# Sequence Changes at the Interface Between a Three-Helix Minibinder and a Fascin-Domain Protein

## The starting design and how it sits

The target was a fascin domain-containing protein from *Nannocystis*, possibly represented here by only one of its domains. The fascin fold is best known from the animal protein fascin, which bundles actin filaments.

Target sequence: MTTIYGFRAANGCYVCAEGGGGLHLVANRGNWQAWEQFVLDDLGNDVVTIRANNGQYVCAEPSGVMMANRNVAQDWEKFTLIRREEGKFALRSFHGKFVCSDFGFYSILFANRDRIQAWEEFTLVSLSISPVGRKEFP

The binder was a 91-residue minibinder built from three helices.

Starting design: NDDDKVDDTKGLSPEEREELKQKSEAMKEILRAQYKRMKKLSKKNPKYKLFKRLYKKGKKLYKRVKNKAGKSIRLFEKGYKVIDEINEALR

Backbone model:
């Protein structure tokens, strides 16, 4: 059984892997669909990997941009999950930066922050695949 | 070009300057991924021409952003707007 997760950013939107994977991540979707579905794998010590709907791993590039385009999980695809108050969490990249939803730049996700503030906090929700659920592919 | 004559970065903190540098590299990476996605489209797809035009615009803006060494917030904003337009074209 696979548990599907959604990430809700501070603006109440779901994080989306554009294209269902292969492109960058944005926090601009109000509805649950296939591109807002992720699989988290727990590697221990609060480290996770994140796979988009197409099975590719989310990567924090050295620039900070979050790209869901890796077929193999190496260091840049590992994130430290940090619990926050009120059921929120933050993600710290391998490069030591916190992931933010940059609402000033089209809600694109970047791992480029030195502190955890509102834009770096997410709510992790468990999304069950319903009997009427649909996969969306471009 | 009026945007090439604007230098709106002179008051930025070191943190803000580093953020512009990071976003310049991110723009390149996003445009590269968008280009790879475009190459998978049939040239007969009605969105192919739109995507190609938008990608050329984005690449041109990225070159200007790079040539300014991150010294134009206005150019960054224009480049990311084109990235968003490309995403809309791909949907």
């Amino acid at each position: 059984m696979t548990t599907i997760y959604g990430f809700r950013a501070a603006n109440g939107c779901y994080v989306c892997a554009e294209g269902g994977g292969g492109l960058h991540l944005v926090a601009n979707r109000g509805n649950w669909q296939a591109w807002e579905q992720f699989v988290l794998d727990d590697l221990g010590n609060d480290v996770v990997t994140i796979r988009a709907n197409n099975g590719q791993y989310v990567c924090a590039e050295p620039s900070g941009v979050m790209m869901a385009n890796r077929n193999v999980a190496q260091d840049w695809e590992k994130f430290t999950l940090i619990r926050r108050e009120e059921g929120k969490f933050a993600l710290r990249s391998f490069h030591g930066k916190f992931v933010c939803s940059d609402f000033g730049f089209y809600s694109i996700l970047f791992a480029n922050r030195d502190r955890i503030q509102a834009w770096e906090e997410f709510t992790l929700v468990s999304l069950s695949i319903s009997p009427v659920g649909r996969k969306e592919f471009p | 070009n009026d945007d090439d004559k604007v230098d709106d970065t002179k008051g930025l903190s070191p943190e803000e300057r580093e953020e512009l540098k990071q976003k310049s590299e991110a723009m390149k990476e996003i445009l590269r991924a968008q280009y790879k996605r475009m190459k998978k489209l049939s040239k007969k797809n009605p969105k192919y021409k739109l995507f190609k035009r938008l990608y050329k615009k984005g690449k041109k803006l990225y070159k200007r952003v790079k040539n300014k060494a991150g010294k134009s917030i206005r150019l960054f904003e224009k480049g990311y707007k084109v990235i968003d337009e490309i995403n809309e074209a791909l949907r």

All structures described here are computed models, and the outcomes rest on predicted interface scores, not on measured affinities. Each candidate was compared with the best design so far, called the baseline, and replaced it only when predicted to bind better.

In the starting model, helix 1 and helix 3 of the binder made nearly all the contacts. On helix 3, binder Y80 lay against F105, Y106 and I108 of the target, and D84 also rested on Y106. On helix 1, binder K23 formed a salt bridge with target D102 and lay over F105 and F110, while E19 paired with target R113. Further along that helix, A26, E29 and I30 met target V65; E29 also hydrogen-bonded to S63, and I30 touched H24. R37 reached G19. At the far end, binder N87 hydrogen-bonded to target H24, and R91, in the C-terminal tail, formed a salt bridge with target E18. Some like charges also sat close together: E19 near D102, K23 near R113, E29 near E61 and R91 near R29.

## The aromatic patch beneath helix 3

The first candidate carried Y80->W, and against the target it was predicted to be a large regression from the baseline. Y80 had covered target F105, Y106 and I108. With W80 the model gave no trustworthy placement of the binder, so there were no new contacts to compare. The larger ring may not have fitted where tyrosine did. The starting design remained the baseline.

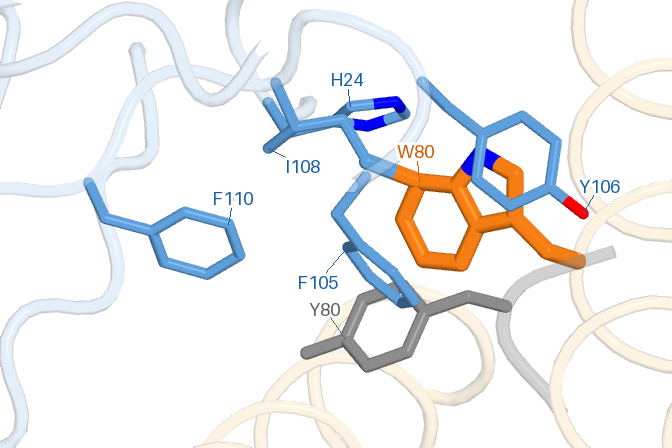
Close-up of Y80->W, with the old side chain in gray, the new one in orange, and target residues H24, F105, Y106, I108 and F110 in blue. Throughout, dashed lines are the polar contacts of just the one model drawn; the text goes by what most predictions agree on, which may be fewer bonds.

The next candidate combined Y80->V + K81->Y, and its predicted outcome was a loss of binding to the target. V80 kept only the contact with Y106, and Y81 lost the light touch that K81 had made there. Binder E29 also let go of E61, S63 and V65. New contacts from Q34 to L23, N87 to E18 and R91 to W35 did not offset this in the prediction. Valine's smaller, non-aromatic side chain probably covered the patch less well, but the two substitutions were not separated. The baseline was unchanged.

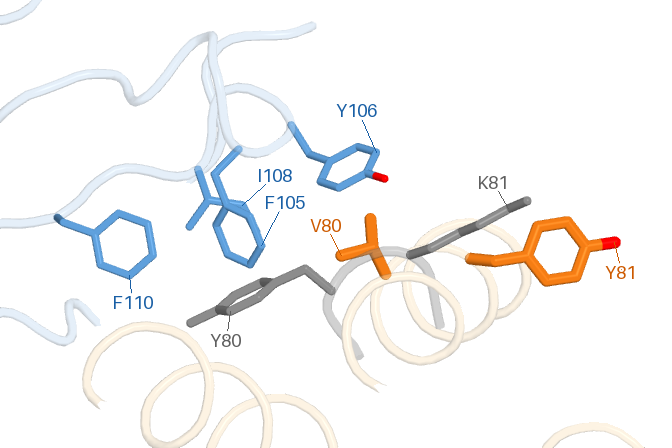
Close-up of Y80->V + K81->Y, with target residues F105, Y106, I108 and F110.

## Helix 1 over S63, V65 and D102

The substitution E25->F was predicted to weaken affinity for the target. E25 had only grazed target S63, whereas F25 rested firmly on it. Binder R91 gained W35, and K23 moved away from the like charge of R113. More contact did not mean a better prediction here, perhaps because a large nonpolar ring gains little from a small polar serine. The candidate was set aside.

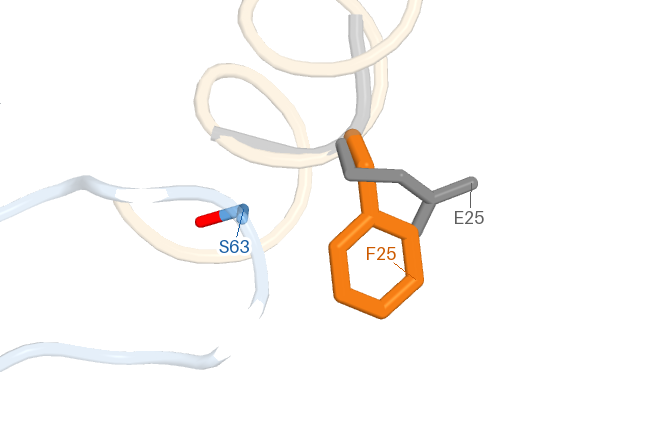
Close-up of E25->F beside target residue S63.

Swapped into the baseline, I30->T was predicted to impair binding to the target severely. I30 had lain against target H24 and V65. The T30 model had no reliable pose, so its contacts could not be read. A plausible reason is the loss of nonpolar bulk, since threonine is smaller and more polar. I30 was kept.

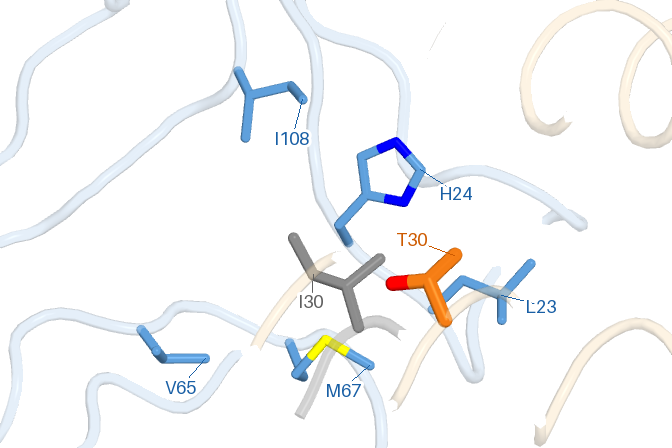
Close-up of I30->T, with target residues L23, H24, V65, M67 and I108.

The predicted affinity of the K23->I variant, set against the baseline, came out far behind. K23 had combined a salt bridge to target D102 with packing on F105 and F110. Isoleucine could still offer nonpolar surface but not the positive charge, which is the likeliest reason for the drop. The variant's own placement was not dependable, so the loss could not be traced further. K23 stayed in the baseline.

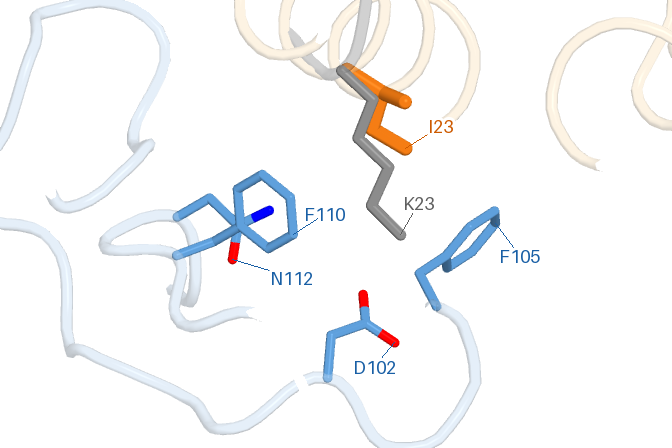
Close-up of K23->I, laid onto the earlier design's pose, with target residues D102, F105, F110 and N112.

The candidate with A26->G was predicted to be an improvement on the baseline. A26 had packed on target V65; G26 only skimmed V65 and S63. The gain therefore came with less direct contact, which suggests that even a methyl group was slightly too much at this point. A26->G was carried forward into the new baseline.

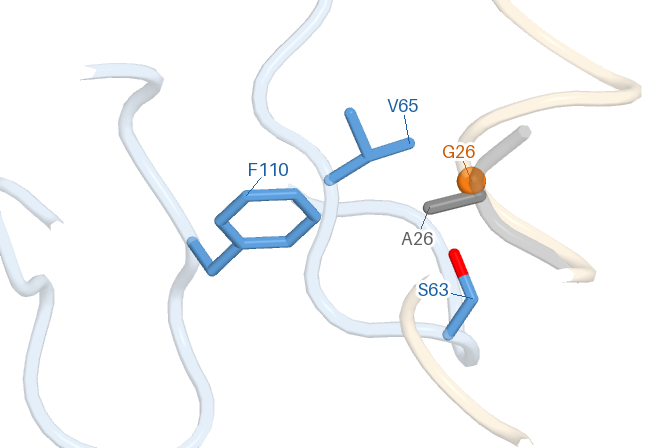
Close-up of A26->G, with target residues S63, V65 and F110.

The predicted outcome of Q22->K + K40->R was a large loss of binding to the target. Q22 had lightly touched target S63 and N112, and K22 held no steady contact. Residue 40 met nothing on the target before or after. Elsewhere, D84 came off Y106, while Q34 gained L23, R91 gained W35 and the backbone of E77 hydrogen-bonded to Y106. These shifts seem too small to explain so large a drop, and the pair was not tested apart. Both substitutions were dropped.

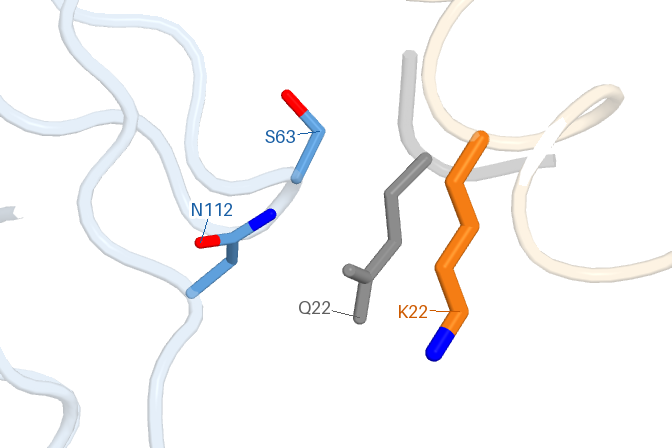
Close-up of Q22->K, with target residues S63 and N112.

The substitution A33->S was predicted to weaken affinity for the target. A33 lightly touched target G22, L23 and M67, and S33 kept those touches while adding a faint one to N69. The contacts were almost unchanged, so the reason is probably subtle: serine brought a polar group near nonpolar L23 and M67 without a recorded hydrogen bond. Alanine was retained.

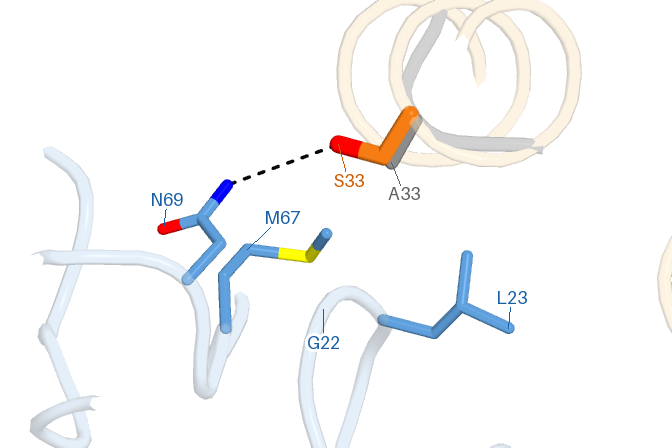
Close-up of A33->S, with target residues G22, L23, M67 and N69.

## The C-terminal tail and the middle of helix 1

Swapped into the baseline, R91->K was predicted not to alter binding to the target appreciably. R91 had lain against target R29 despite their like charges. K91 stayed near R29 but packed on W35 instead, and D84 lost its contact with Y106. Both side chains are long and positively charged, which may be why the exchange was neutral. It was not carried forward.

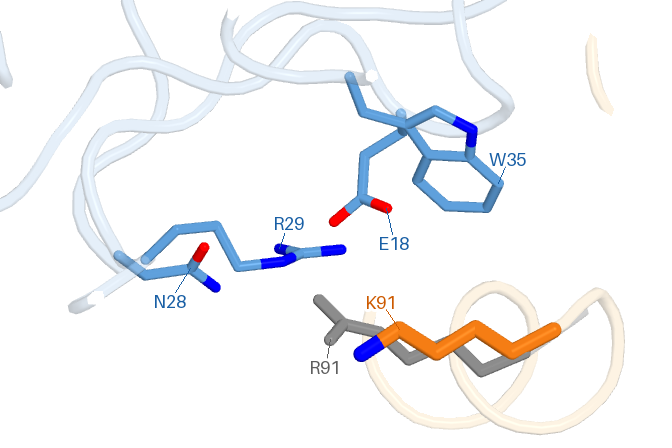
Close-up of R91->K, with target residues E18, N28, R29 and W35.

The predicted affinity of the E29->H variant, set against the baseline, came out far behind. E29 had packed on target V65 with its negative charge close to that of E61. H29 packed on both residues, and Q34 gained L23; only D84's contact with Y106 was lost. On charge and contact alone this looks favorable, so the contacts do not explain the result. E29 remained.

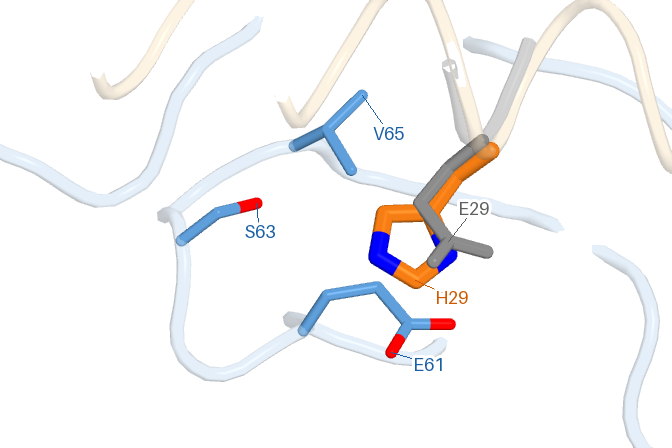
Close-up of E29->H, with target residues E61, S63 and V65.

## Helix 3 against F105

The candidate with F76->I was predicted to be an improvement on the baseline. F76 had packed on target F105, and so did I76. Around it, Q22 gained a hydrogen bond to N112, Q34 reached L23, E77 settled on F105, and K23 was no longer crowded by R113. An aromatic ring was evidently not required at position 76, and a smaller nonpolar side chain may have let the neighbors settle better. F76->I joined A26->G in the baseline.

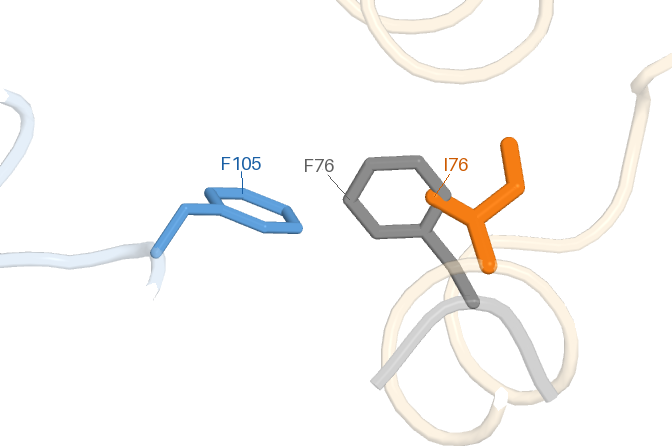
Close-up of F76->I beside target residue F105.

The predicted outcome of E77->R was no real change in binding to the target. E77 had packed on target F105. R77 did the same, and its side chain also hydrogen-bonded to the backbone of G104. That extra polar contact apparently added too little to shift the prediction. E77 stayed in the baseline.

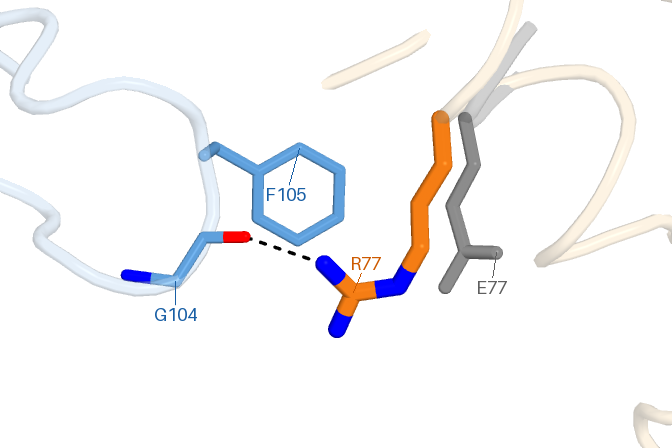
Close-up of E77->R, with target residues G104 and F105.

## Helix 1 and helix 3 together

The paired substitution E25->N + Y80->V was predicted to weaken affinity for the target greatly. N25 only brushed S63, as E25 had. V80 kept F105 and Y106 but lost I108 and F110. K23 also lost F110, R37 lost L23 and E77 lost F105, while I30 gained I108 and the side chain of R37 hydrogen-bonded to the backbone of G21. The smaller side chain at position 80 is a likely contributor, though the pair leaves the share of each substitution open. Neither was kept.

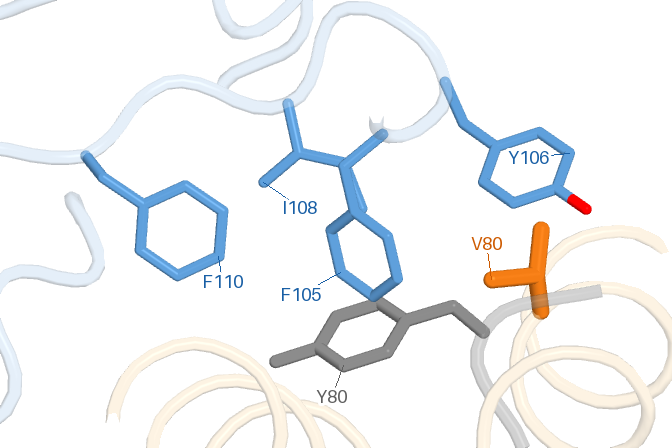
Close-up of Y80->V, with target residues F105, Y106, I108 and F110.

Swapped into the baseline, E29->P was predicted to impair binding to the target. E29 had packed on target E61 and V65; P29 made only passing contact with E61, V65 and M67. R37 exchanged L23 for G19, and E19 moved away from the like charge of D102. Proline fits poorly within a helix, which may have contributed. Glutamate was retained.

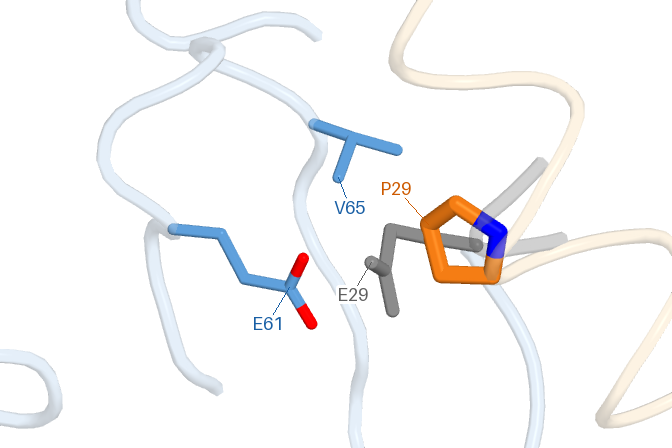
Close-up of E29->P, with target residues E61 and V65.

The predicted affinity of the G26->N variant, set against the baseline, came out far behind. G26 had merely skimmed target S63 and V65, while N26 packed on V65 and F110. The side chain of Q22 gained a hydrogen bond to the backbone of S63, and the backbone of E77 gained one to Y106. In exchange, E29 lost V65, I30 moved from V65 to M67, and D84 left Y106. The larger, polar asparagine probably disturbed a close-fitting spot. Glycine was kept.

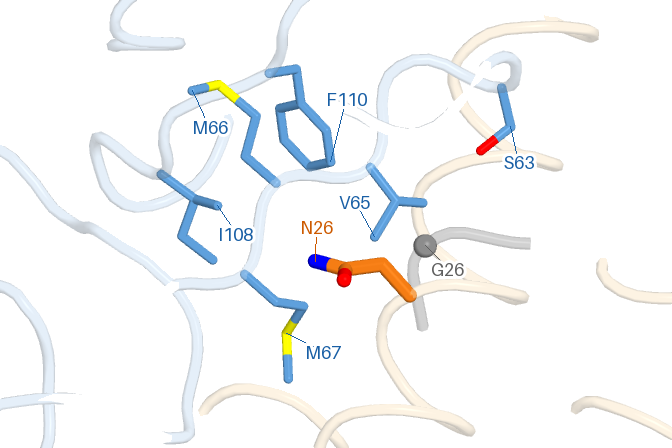
Close-up of G26->N, with target residues S63, V65, M66, M67, I108 and F110.

## The outer positions of helix 3, and Y80 again

The candidate with E77->K + E88->K was predicted to be an improvement on the baseline. K77 packed on target F105 just as E77 had, and residue 88 had no steady contact in either form. The only other change was the loss of R37's contact with L23. The contacts do not show where the gain arose, and the pair was not separated. Both substitutions were carried forward.

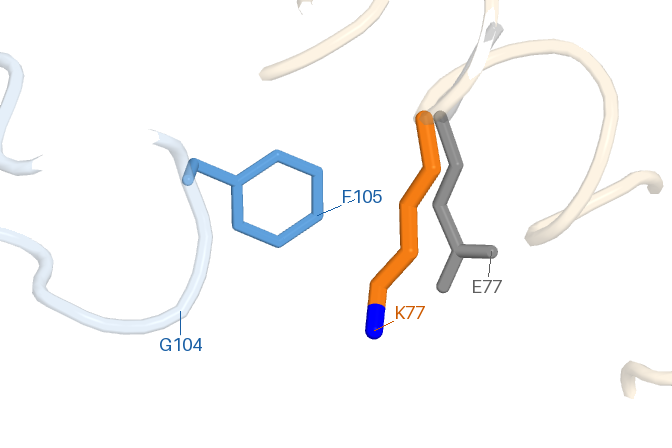
Close-up of E77->K, with target residues G104 and F105.

The predicted outcome of Y80->Q was a large loss of binding to the target. Y80 had packed on F105, Y106, I108 and F110, and Q80 held none of them steadily. Q22 lost its hydrogen bond to N112, K77 left F105 and K81 left Y106; M27 gained F105. A polar, non-aromatic side chain was probably a poor match for this largely nonpolar patch. Tyrosine stayed.

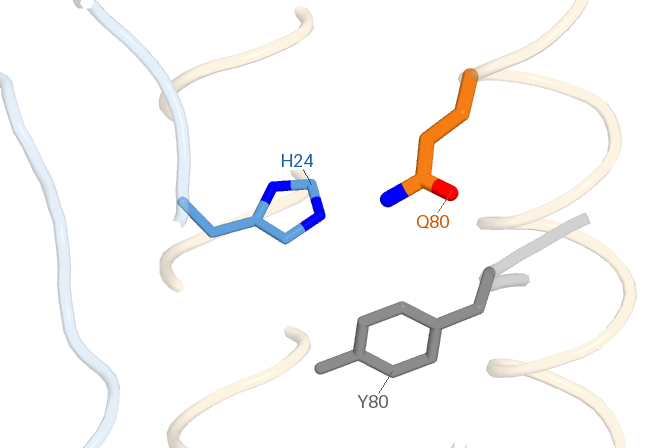
Close-up of Y80->Q, with the old binder laid onto the new pose and target residue H24 drawn.

## K23 and E25 beside D102

The paired substitution K23->H + E25->Q was predicted to leave affinity for the target about as it was. H23 replaced the salt bridge to D102 with a hydrogen bond and still packed on F105 and F110, while Q25 brushed S63 as E25 had. L20 gained F105, Q22 packed on N112 and R37 regained L23, but Y80 lost F110 and R91 lost its packing on R29. Histidine's ability to keep a polar link to D102 may account for the even result. The pair was not carried forward.

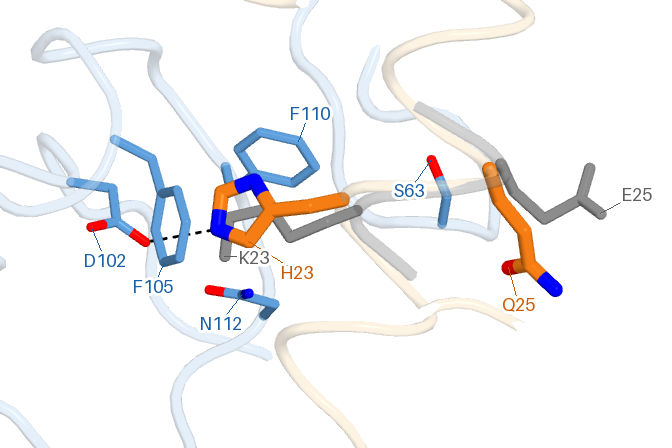
Close-up of K23->H + E25->Q, with target residues S63, D102, F105, F110 and N112.

## The best design and what this target wants

The best design overall carried A26->G, F76->I, E77->K and E88->K, and was predicted to bind far better than the starting design.

Final design: NDDDKVDDTKGLSPEEREELKQKSEGMKEILRAQYKRMKKLSKKNPKYKLFKRLYKKGKKLYKRVKNKAGKSIRLIKKGYKVIDEINKALR

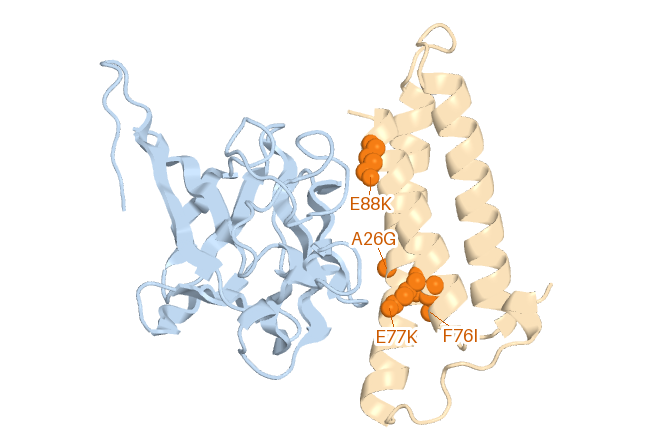
The whole final complex, with the target in pale blue, the binder in pale orange, and the side chains that differ from the start shown as orange spheres.

The predictions favored a binder that set an aromatic residue with a polar edge against target F105, Y106, I108 and F110. Tyrosine at position 80 filled that role. Tryptophan and glutamine were each predicted to be far worse alone, and valine fell behind in both pairs that contained it.

Beside this patch, position 23 favored a side chain that could both make a polar link to target D102 and lie over F105 and F110. Lysine did so, and histidine held even when paired with E25->Q, whereas isoleucine was predicted to be much worse. Position 30 favored nonpolar bulk near H24 and V65 over threonine.

Where helix 1 passed S63 and V65, the predictions favored very little side chain at position 26: glycine over alanine, and either over asparagine's added bulk. Alanine was likewise preferred to serine at position 33. Position 29 favored glutamate over histidine or proline, although its closeness to target E61 leaves the reason unclear.

On helix 3, isoleucine was preferred to phenylalanine at position 76 against F105. Lysines at 77 and 88 helped as a pair, but arginine alone at 77 was neutral, so positive charge at that position is not established as the cause. In the tail, either arginine or lysine served at position 91.

The predictions counseled against shrinking or replacing Y80, removing the polar partner of D102, and adding bulk at position 26. They also warned against judging a substitution by contact alone: F25, H29 and N26 all gained contacts at their own positions and were still predicted to bind less well.